# Side-chain changes in a minibinder against a DUF6869 protein

The target is a DUF6869 domain-containing protein from Gammaproteobacteria, possibly a single domain of it.

Target sequence: MENNSYKIKTDELSKEWIEAYTNEESNDVDLHWAIEYVIELAYKSNYDELWKFIKHTYQQDILQKIISILAAGPMEDLLLKAGEQYIDDIKELARKYPKFNYLLGGVWQNYISADVWMRVLKARNEAW

Starting binder, 63 residues: MEEVEEFLSEETYEYVASLSPELGEHYLDFYLKYIEGEMSEEEIEAMYERLKVSIRKAAKYAQ

The predicted pose of the binder on its target:
């Protein structure tokens, strides 16, 4: 079922991912399929689909904890794995859209390369 | 909130810091702010969830 030939539409994936984190009661012993799916996008180098997911999801009416998870998870994953490829688009969105700029405020360097990280710092207004 | 208090321990700090010094610094900052009552409940929940994500990723990276 979760395999393979069937591509989930970005809006449906986003909805399920948000619901999964909104309704989570316990520690992450078994991850919801949508959460695992999004993690796999970065792991399997499906960066275009990951980027589309991020762009759709940050615009949704979501709780602060969900924005924090989006920043720490998918956004950082894209920057780590493909930051050089996407940083120009990221900078443009951060310049145009305050909500996207805010999302970047939750990104930590962790393992992101120094060059990409410097560009993130220049693009965002402040960290939170 | 019960989950956050279980999460805040010296044992957890030592584990987190062993994965990444930067992550250890974020953990300590959260711990100090939590103890000093500087965070709203919404802020606590957001940072807690963020740290859990970052720790899980760091643990995978260390493997």
């Amino acid at each position: 079922m979760e395999n393979n030939s069937y591509k989930i539409k970005t809006d449906e994936l986003s909805k399920e991912w948000i619901e999964a984190y909104t309704n989570e009661e316990s520690n992450d012993v078994d991850l919801h399929w949508a959460i695992e799916y999004v993690i796999e996008l970065a792991y399997k180098s499906n960066y275009d689909e990951l980027w589309k997911f991020i762009k759709h999801t940050y615009q949704q009416d979501i709780l602060q904890k969900i924005i924090s998870i989006l920043a720490a998870g998918p956004m950082e994953d894209l920057l780590l794995k493909a930051g050089e490829q996407y940083i120009d688009d990221i900078k443009e969105l951060a310049r145009k859209y305050p909500k996207f700029n805010y999302l970047l405020g939750g990104v930590w360097q962790n393992y992101i390369s120094a060059d990409v990280w410097m560009r993130v710092l220049k693009a965002r207004n402040e960290a939170w | 909130m019960e989950e956050v208090e279980e999460f805040l321990s010296e044992e957890t700090y030592e584990y987190v810091a062993s994965l990444s010094p930067e992550l250890g610094e974020h953990y300590l900052d959260f711990y100090l702010k939590y103890i000093e009552g500087e965070m709203s409940e919404e802020e606590i929940e957001a940072m807690y969830e963020r740290l859990k994500v970052s720790i899980r990723k760091a643990a995978k990276y260390a493997q």

The target's site combines a helical surface, including Gln64, Lys65, Ile69, Ala72, Glu76 and Asp77, with a loop bearing Trp108, Asn110 and Tyr111. The binder meets it mainly through helix 4, while helix 3 reaches the loop. All structures and effects described here are model-based predictions, untested by experiment.

Each candidate is made from, and compared with, the best design so far, called the template. The residues changed always belong to the binder.

## Candidate 1

The changes are Glu22→His in helix 3, and Arg50→Val and Arg56→Trp in helix 4. Glu22 hydrogen-bonds to the backbone of target Asn110, and Arg56 only grazes the target. Arg50 lies against target Ala72 and Trp108, forms a salt bridge with Glu76 and hydrogen-bonds to the Gly106 backbone.

Together, these changes are predicted to yield a looser binder. The pose shifts, and Trp56 meets target Leu31, Glu36 and Ile39. Val50 keeps the nonpolar contacts, but the polar bonds from positions 22 and 50 disappear, which may outweigh the added packing.

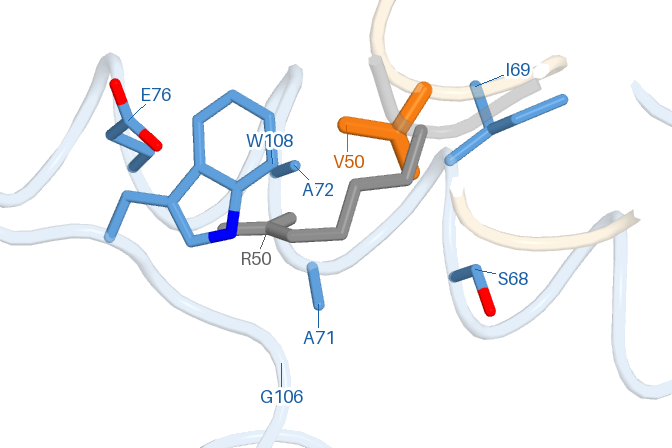
Arg50→Val near target Ala72, Glu76, Gly106 and Trp108, with the old side chain gray, the new one orange and target residues blue. Throughout, dashed lines are the polar contacts of just the one model drawn; a bond that most other predictions lack is treated as absent in the text.

## Candidate 2

Ser54→Asn and Lys57→Arg both fall in helix 4. Ser54 touches target Trp108, while Lys57 pairs with target Glu76 and Asp77 and hydrogen-bonds to the Ala72 backbone.

The predicted grip on the target loosens. Asn54 and Arg57 add hydrogen bonds to target Asn110 and the Gly73 backbone, respectively. However, binder Arg50 gives up its salt bridge with target Glu76 and reaches Trp128, possibly a poor exchange.

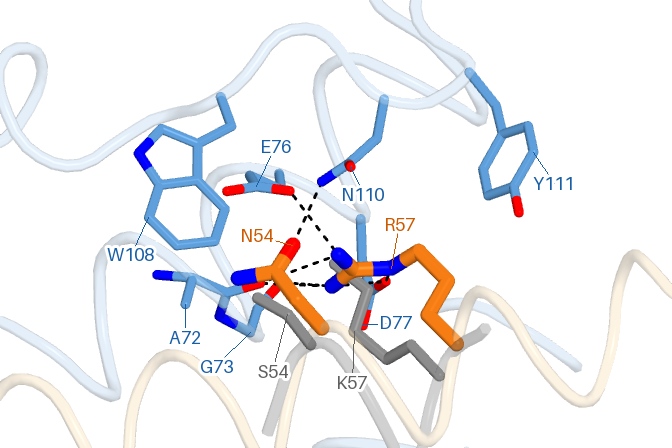
Lys57→Arg and Ser54→Asn near target Gly73, Glu76, Asp77 and Asn110.

## Candidate 3

This candidate combines Leu19→Ser in helix 2 with Glu42→Phe and Val53→Ile in helix 4. Leu19 brushes target Tyr111, Glu42 rests against target Gln64, and Val53 covers target Ile69 and Ala72.

The prediction is a large regression from the template. No reliable bound arrangement emerges, so contacts cannot identify the cause. Serine might weaken the binder's core, or isoleucine might crowd a close fit.

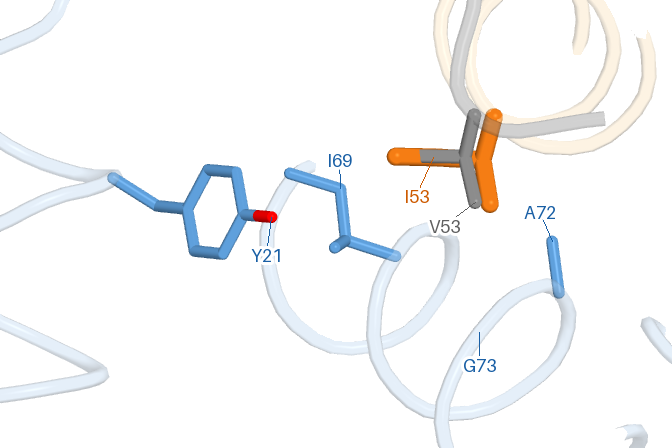
Val53→Ile near target Tyr21, Ile69, Ala72 and Gly73.

## Candidate 4

Leu23→Ala in helix 3 accompanies Lys52→Arg and Lys57→Arg in helix 4. Leu23 lies against target Trp108, Lys52 skims target Asn27, and Lys57 bridges target Glu76 and Asp77.

This form is predicted to grip the target less tightly. Arg57 retains the salt bridges, and binder Arg52 and Arg56 gain pairings with target Asp30. Yet Ala23 and binder Met47 both lose touch with target Trp108, suggesting that peripheral charge pairs do not replace cover for that ring.

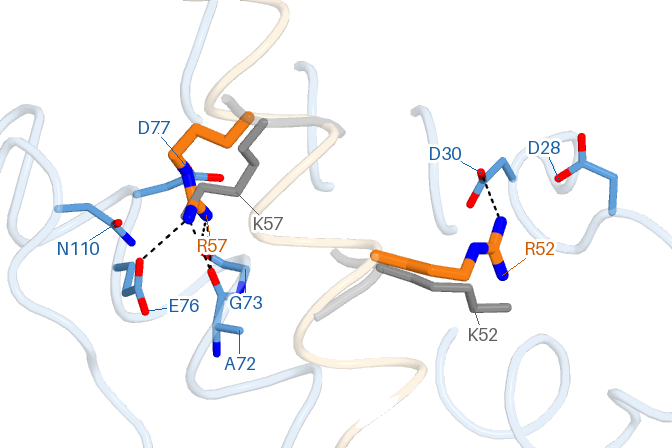
Lys57→Arg and Lys52→Arg near target Asp30, Gly73, Glu76 and Asp77.

## Candidate 5

Arg50→Tyr and Tyr61→Ala alter helix 4. Arg50 links target Glu76, Gly106 and Trp108, and Tyr61 leans on target Tyr111.

Introducing the pair sharply lowers predicted affinity, and the binder cannot be placed with confidence. Removing both a positive charge and an aromatic contact is a plausible cause, though their shares cannot be separated.

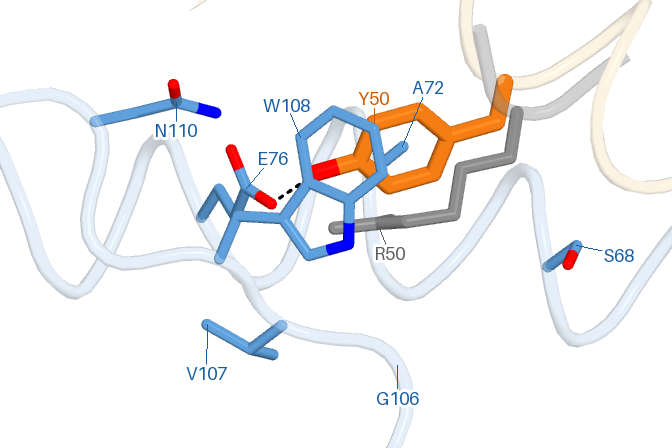
Arg50→Tyr near target Ala72, Glu76, Gly106 and Trp108.

## Candidate 6

Glu3→Lys in helix 1 joins Leu51→Met and Lys60→Arg in helix 4. Glu3 grazes target Glu25, Leu51 touches target Trp108, and Lys60 has no lasting partner.

This variant is expected to bind more strongly than the template. Met51 preserves the tryptophan contact, Arg60 settles against target Tyr43, and binder Arg50 adds contact with target Ser68. Lys3, glancing off target Ser26 and Asn27, may relieve repulsion near an acidic loop. No single change can be credited, and all three enter the new template.

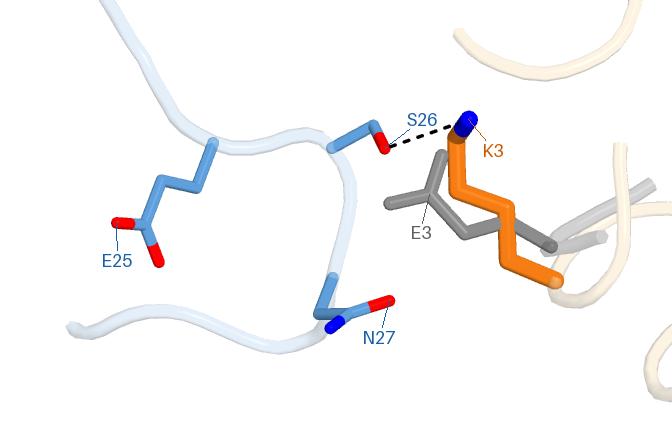
Glu3→Lys near target Glu25, Ser26 and Asn27.

## Candidate 7

Glu45→Asp and Glu49→Ala shorten neighboring side chains on helix 4. Glu45 forms a salt bridge with target Lys65, and Glu49 touches target Ile69.

Applied to the template, these changes yield a tighter predicted binder. Asp45 loses the salt bridge, but Ala49 fits against target Lys65 and Ile69, and binder Tyr61 gains contact with target Leu80. A small, uncharged residue may suit the nonpolar Ile69 surface better than glutamate does. Both changes are carried forward.

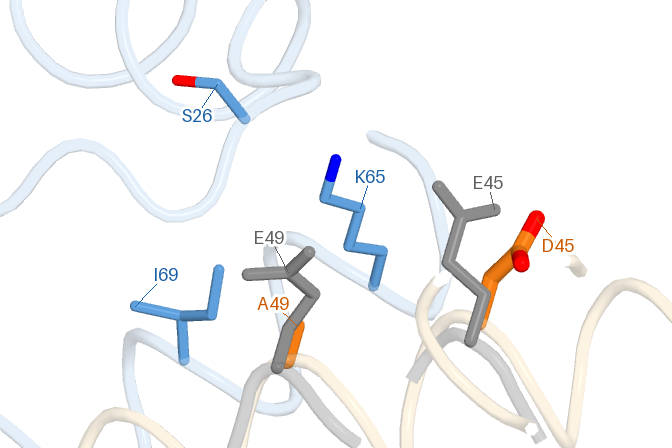
Glu49→Ala and Glu45→Asp near target Lys65 and Ile69.

## Candidate 8

Lys3→Thr alters helix 1 and Arg56→Tyr alters helix 4. In the current template, Lys3 touches target Ser26 and Arg56 touches target Leu31.

The modelled grip loosens. Thr3 has no steady partner, Tyr56 lies against target Ile39 instead, and binder Arg50 leaves target Ser68. Shedding positive charge beside an acidic stretch of the target may contribute.

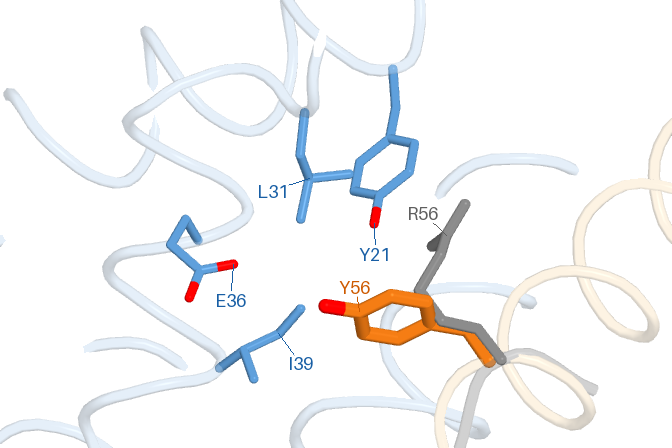
Arg56→Tyr near target Leu31, Glu36 and Ile39.

## Candidate 9

The changes are Met47→Val and Arg60→Met, both in helix 4. Met47 touches target Trp108, and Arg60 touches target Tyr43.

The computed result is a regression from the template. Neither replacement holds a contact, and binder Tyr61 parts from target Leu80. Valine probably lacks the reach that lets methionine meet the tryptophan.

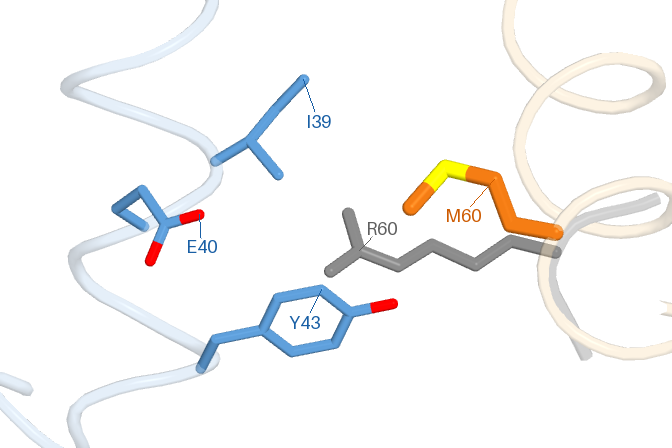
Arg60→Met near target Ile39, Glu40 and Tyr43.

## Candidate 10

Ala46→Asp, Arg50→His and Arg60→His lie along helix 4. Ala46 abuts target Gln64, Arg50 ties target Glu76 to the Gly106–Trp108 region, and Arg60 rests on target Tyr43.

This form is predicted to grip far less tightly. Asp46 adds a hydrogen bond to the target's Lys65 backbone, and His60 stays on Tyr43. His50 keeps the bond to target Gly106 but loses Glu76 and Ser68. Being shorter and mostly uncharged, histidine probably cannot stand in for arginine here.

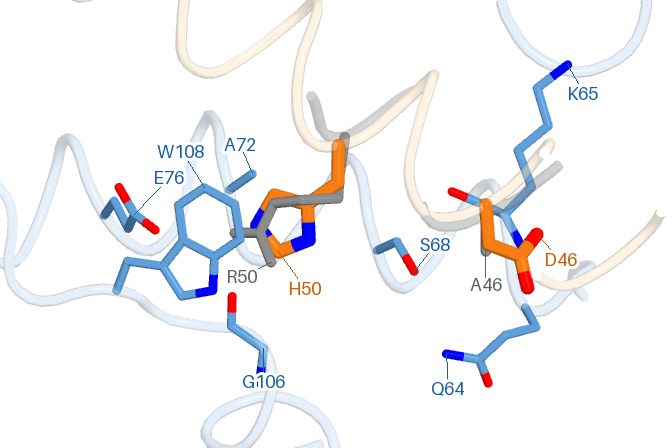
Arg50→His and Ala46→Asp near target Gln64, Lys65, Glu76 and Gly106.

## Candidate 11

Glu6→His in helix 1 is paired with Arg60→Phe in helix 4. Glu6 makes no lasting contact, whereas Arg60 touches target Tyr43.

Introducing these changes keeps predicted affinity about the same, and the template is retained. His6 stays clear of the target, and Phe60 only brushes Tyr43. That contact therefore seems a minor one, which points toward Met47→Val in candidate 9.

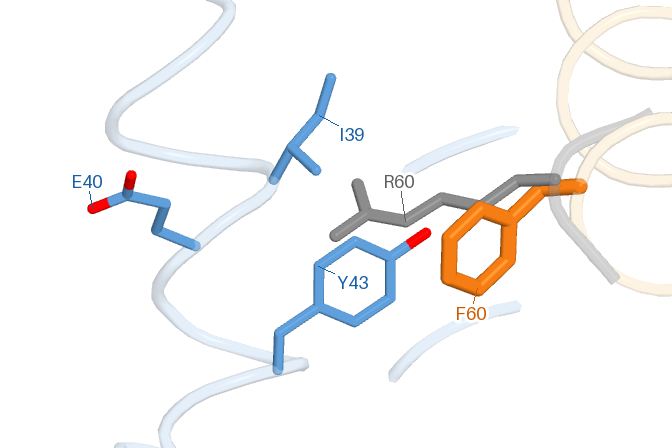
Arg60→Phe near target Ile39, Glu40 and Tyr43.

## Candidate 12

Lys3→His in helix 1 accompanies Arg50→Tyr and Ser54→Gln in helix 4. Lys3 touches target Ser26, Arg50 pairs with target Glu76 beside Trp108, and Ser54 now just skims target Ala72 and Trp108.

This variant is expected to bind much less strongly than the template. Tyr50 makes broad contact, including a hydrogen bond to target Trp108, and Gln54 bonds to target Glu76 and Asn110. However, the salt bridge from position 50 is gone, binder Met47 and Met51 leave the tryptophan, and binder Glu22 loses its hydrogen bond. The bulkier residues seem to displace existing contacts.

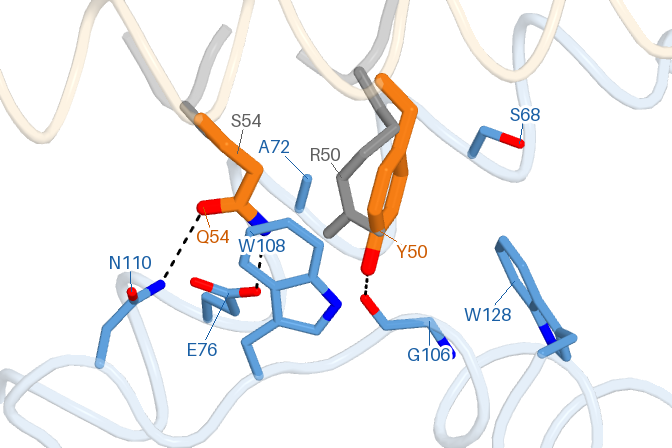
Arg50→Tyr and Ser54→Gln near target Glu76, Trp108, Asn110 and Trp128.

## Candidate 13

Glu42→His, Met47→Leu and Arg50→Ala all sit in helix 4. Glu42 touches target Gln64, Met47 and Arg50 flank target Trp108, and Arg50 also bonds to Glu76 and Gly106.

The combination yields a much looser predicted binder. His42 makes only glancing contact, Leu47 makes no steady one, and Ala50 reaches just target Ser68. The likely cost is less cover for Trp108, together with the loss of arginine's polar bonds.

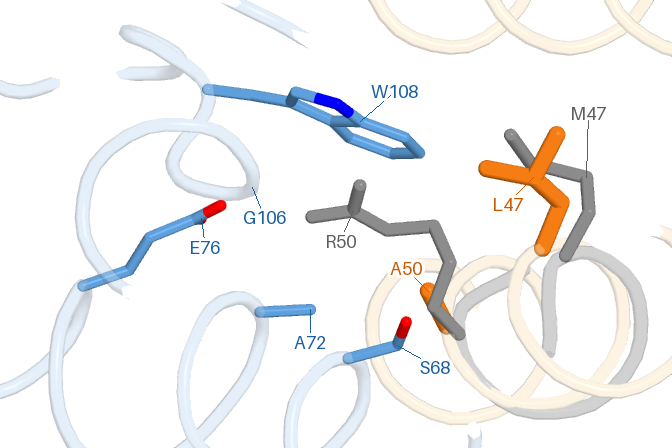
Arg50→Ala and Met47→Leu near target Ser68, Glu76 and Trp108.

## Candidate 14

Glu22→Asn, Leu23→Phe and His26→Gln remodel helix 3. Glu22 bonds to the backbone of target Asn110, while Leu23 and His26 lie against target Trp108.

The predicted grip loosens greatly. Gln26 stays on the tryptophan, but Asn22 loses its hold and Phe23 meets target Asn110 instead. This suggests that the loop needs a particular reach and shape, which extra hydrophobic bulk does not supply.

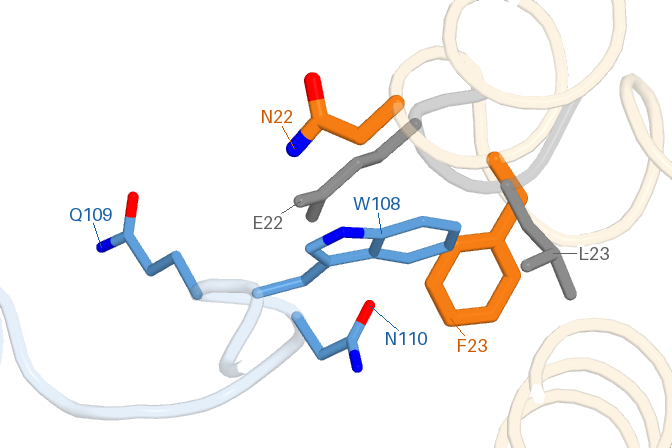
Glu22→Asn and Leu23→Phe near target Trp108, Gln109 and Asn110.

## Candidate 15

Leu23→Phe in helix 3 is combined with Arg50→Tyr in helix 4. Both original residues touch target Trp108, and Arg50 also pairs with Glu76.

The prediction is a severe regression, with no dependable model of the complex. The added rings might crowd the tryptophan while leaving Glu76 short of a partner, but there are no contacts to confirm this.

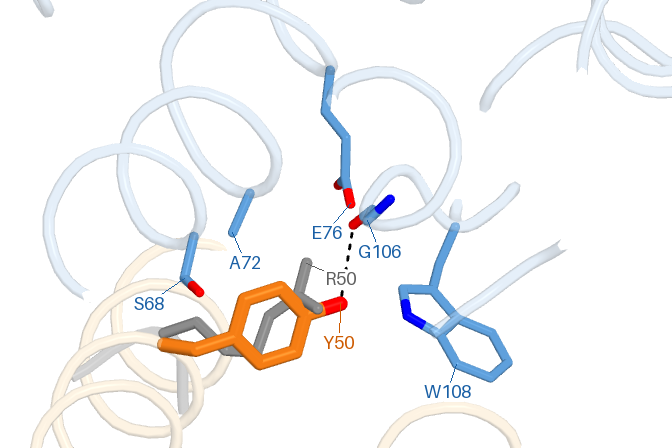
Arg50→Tyr near target Ser68, Glu76, Gly106 and Trp108.

## Candidate 16

The changes are Glu6→Ser in helix 1 and Lys57→Glu in helix 4. Glu6 is clear of the target, while Lys57 bonds to target Glu76, Asp77 and the Ala72 backbone.

This form is predicted to grip far less tightly. Glu57 loses those bonds and brings negative charge close to target Asp77. The pose shifts, and binder Lys3 leaves target Ser26. Since Ser6 also makes no contact, the charge reversal is the probable cause.

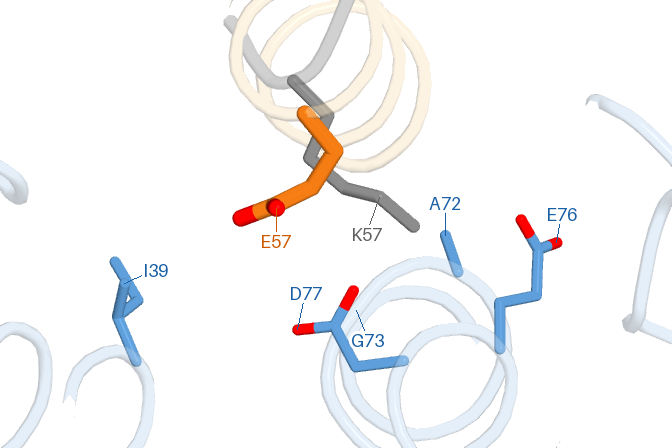
Lys57→Glu near target Ala72, Glu76 and Asp77.

## Candidate 17

Leu23→Glu in helix 3 joins Ala46→Arg and Tyr61→Leu in helix 4. Leu23 touches target Trp108, Ala46 touches target Gln64, and Tyr61 spans target Leu80 and Tyr111.

Introducing these changes greatly lowers predicted affinity. Arg46 reaches target Ser68 and Trp128. Glu23 keeps the Trp108 contact and bonds to target Asn110, but sits near the like-charged Glu76, while Leu61 loses both partners. Repulsion and lost aromatic packing may each contribute.

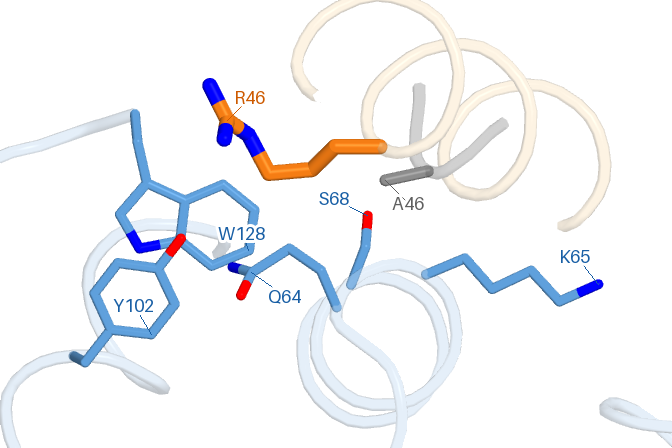
Ala46→Arg near target Gln64, Ser68 and Trp128.

## Candidate 18

His26→Phe in helix 3 is paired with Met47→His in helix 4. Both original side chains lie against target Trp108.

This variant is expected to bind less strongly than the template. Phe26 holds the tryptophan contact and binder Glu22 gains one, but His47 and binder Met51 lose theirs, and binder Arg50 leaves target Ser68. As with valine and leucine, histidine seems unable to reproduce the flexible reach of Met47.

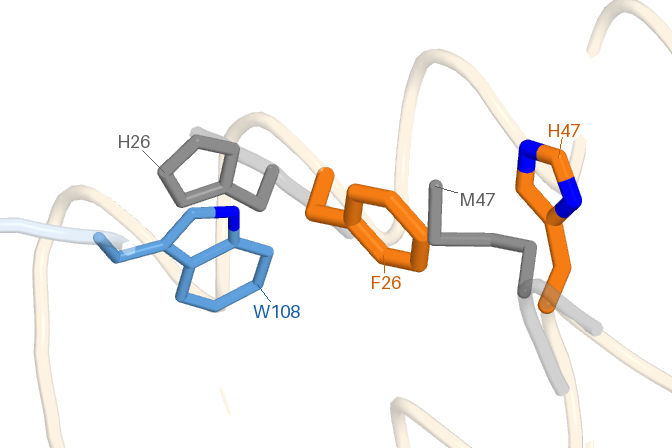
His26→Phe and Met47→His near target Trp108.

## Final design and what the predictions favor

Candidate 7 is the best design overall, carrying Glu3→Lys, Glu45→Asp, Glu49→Ala, Leu51→Met and Lys60→Arg. It is predicted to bind far better than the starting design, with a confidently modelled interface.

Final sequence: MEKVEEFLSEETYEYVASLSPELGEHYLDFYLKYIEGEMSEEEIDAMYARMKVSIRKAARYAQ

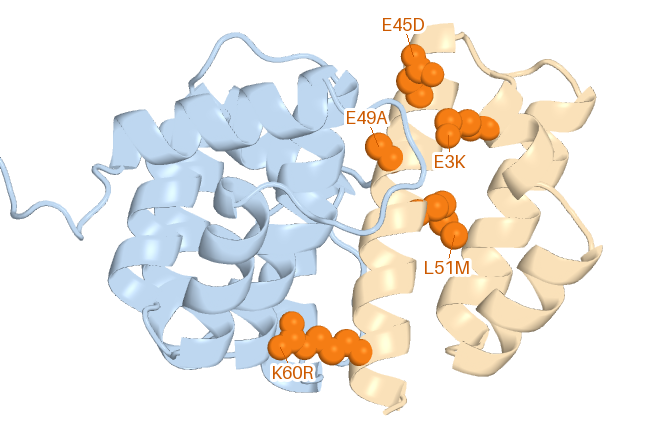
The final complex, with the target pale blue, the binder pale orange and side chains that differ from the start shown as orange spheres.

Because changes were made in groups, preferences at single positions are inferences. The predictions favor long, positive side chains facing the target's acidic Glu76 and Asp77. Binder Arg50 combines charge pairing, backbone hydrogen bonding and packing, and every candidate replacing it fares worse. At binder position 57, lysine is favored, and arginine keeps the salt bridges but appears only in poorer candidates.

Target Trp108 appears to want a close surround of binder Leu23, His26, Met47, Arg50 and Met51, with Glu22 bonding to the nearby Asn110 backbone. Compact nonpolar residues, binder Ala49 and Val53, suit target Ile69, and binder Tyr61 provides a ring for target Leu80 and Tyr111. Binder positions 6 and 60 look more tolerant, and the salt bridge to target Lys65 seems dispensable.

The predictions argue against acidic residues at binder positions 23 and 57, shorter or stiffer replacements for Met47, and added bulk at positions 23, 50 and 54. Above all, they disfavor gaining contacts elsewhere at the expense of the charge pairs with target Glu76 and Asp77 or the packing around Trp108.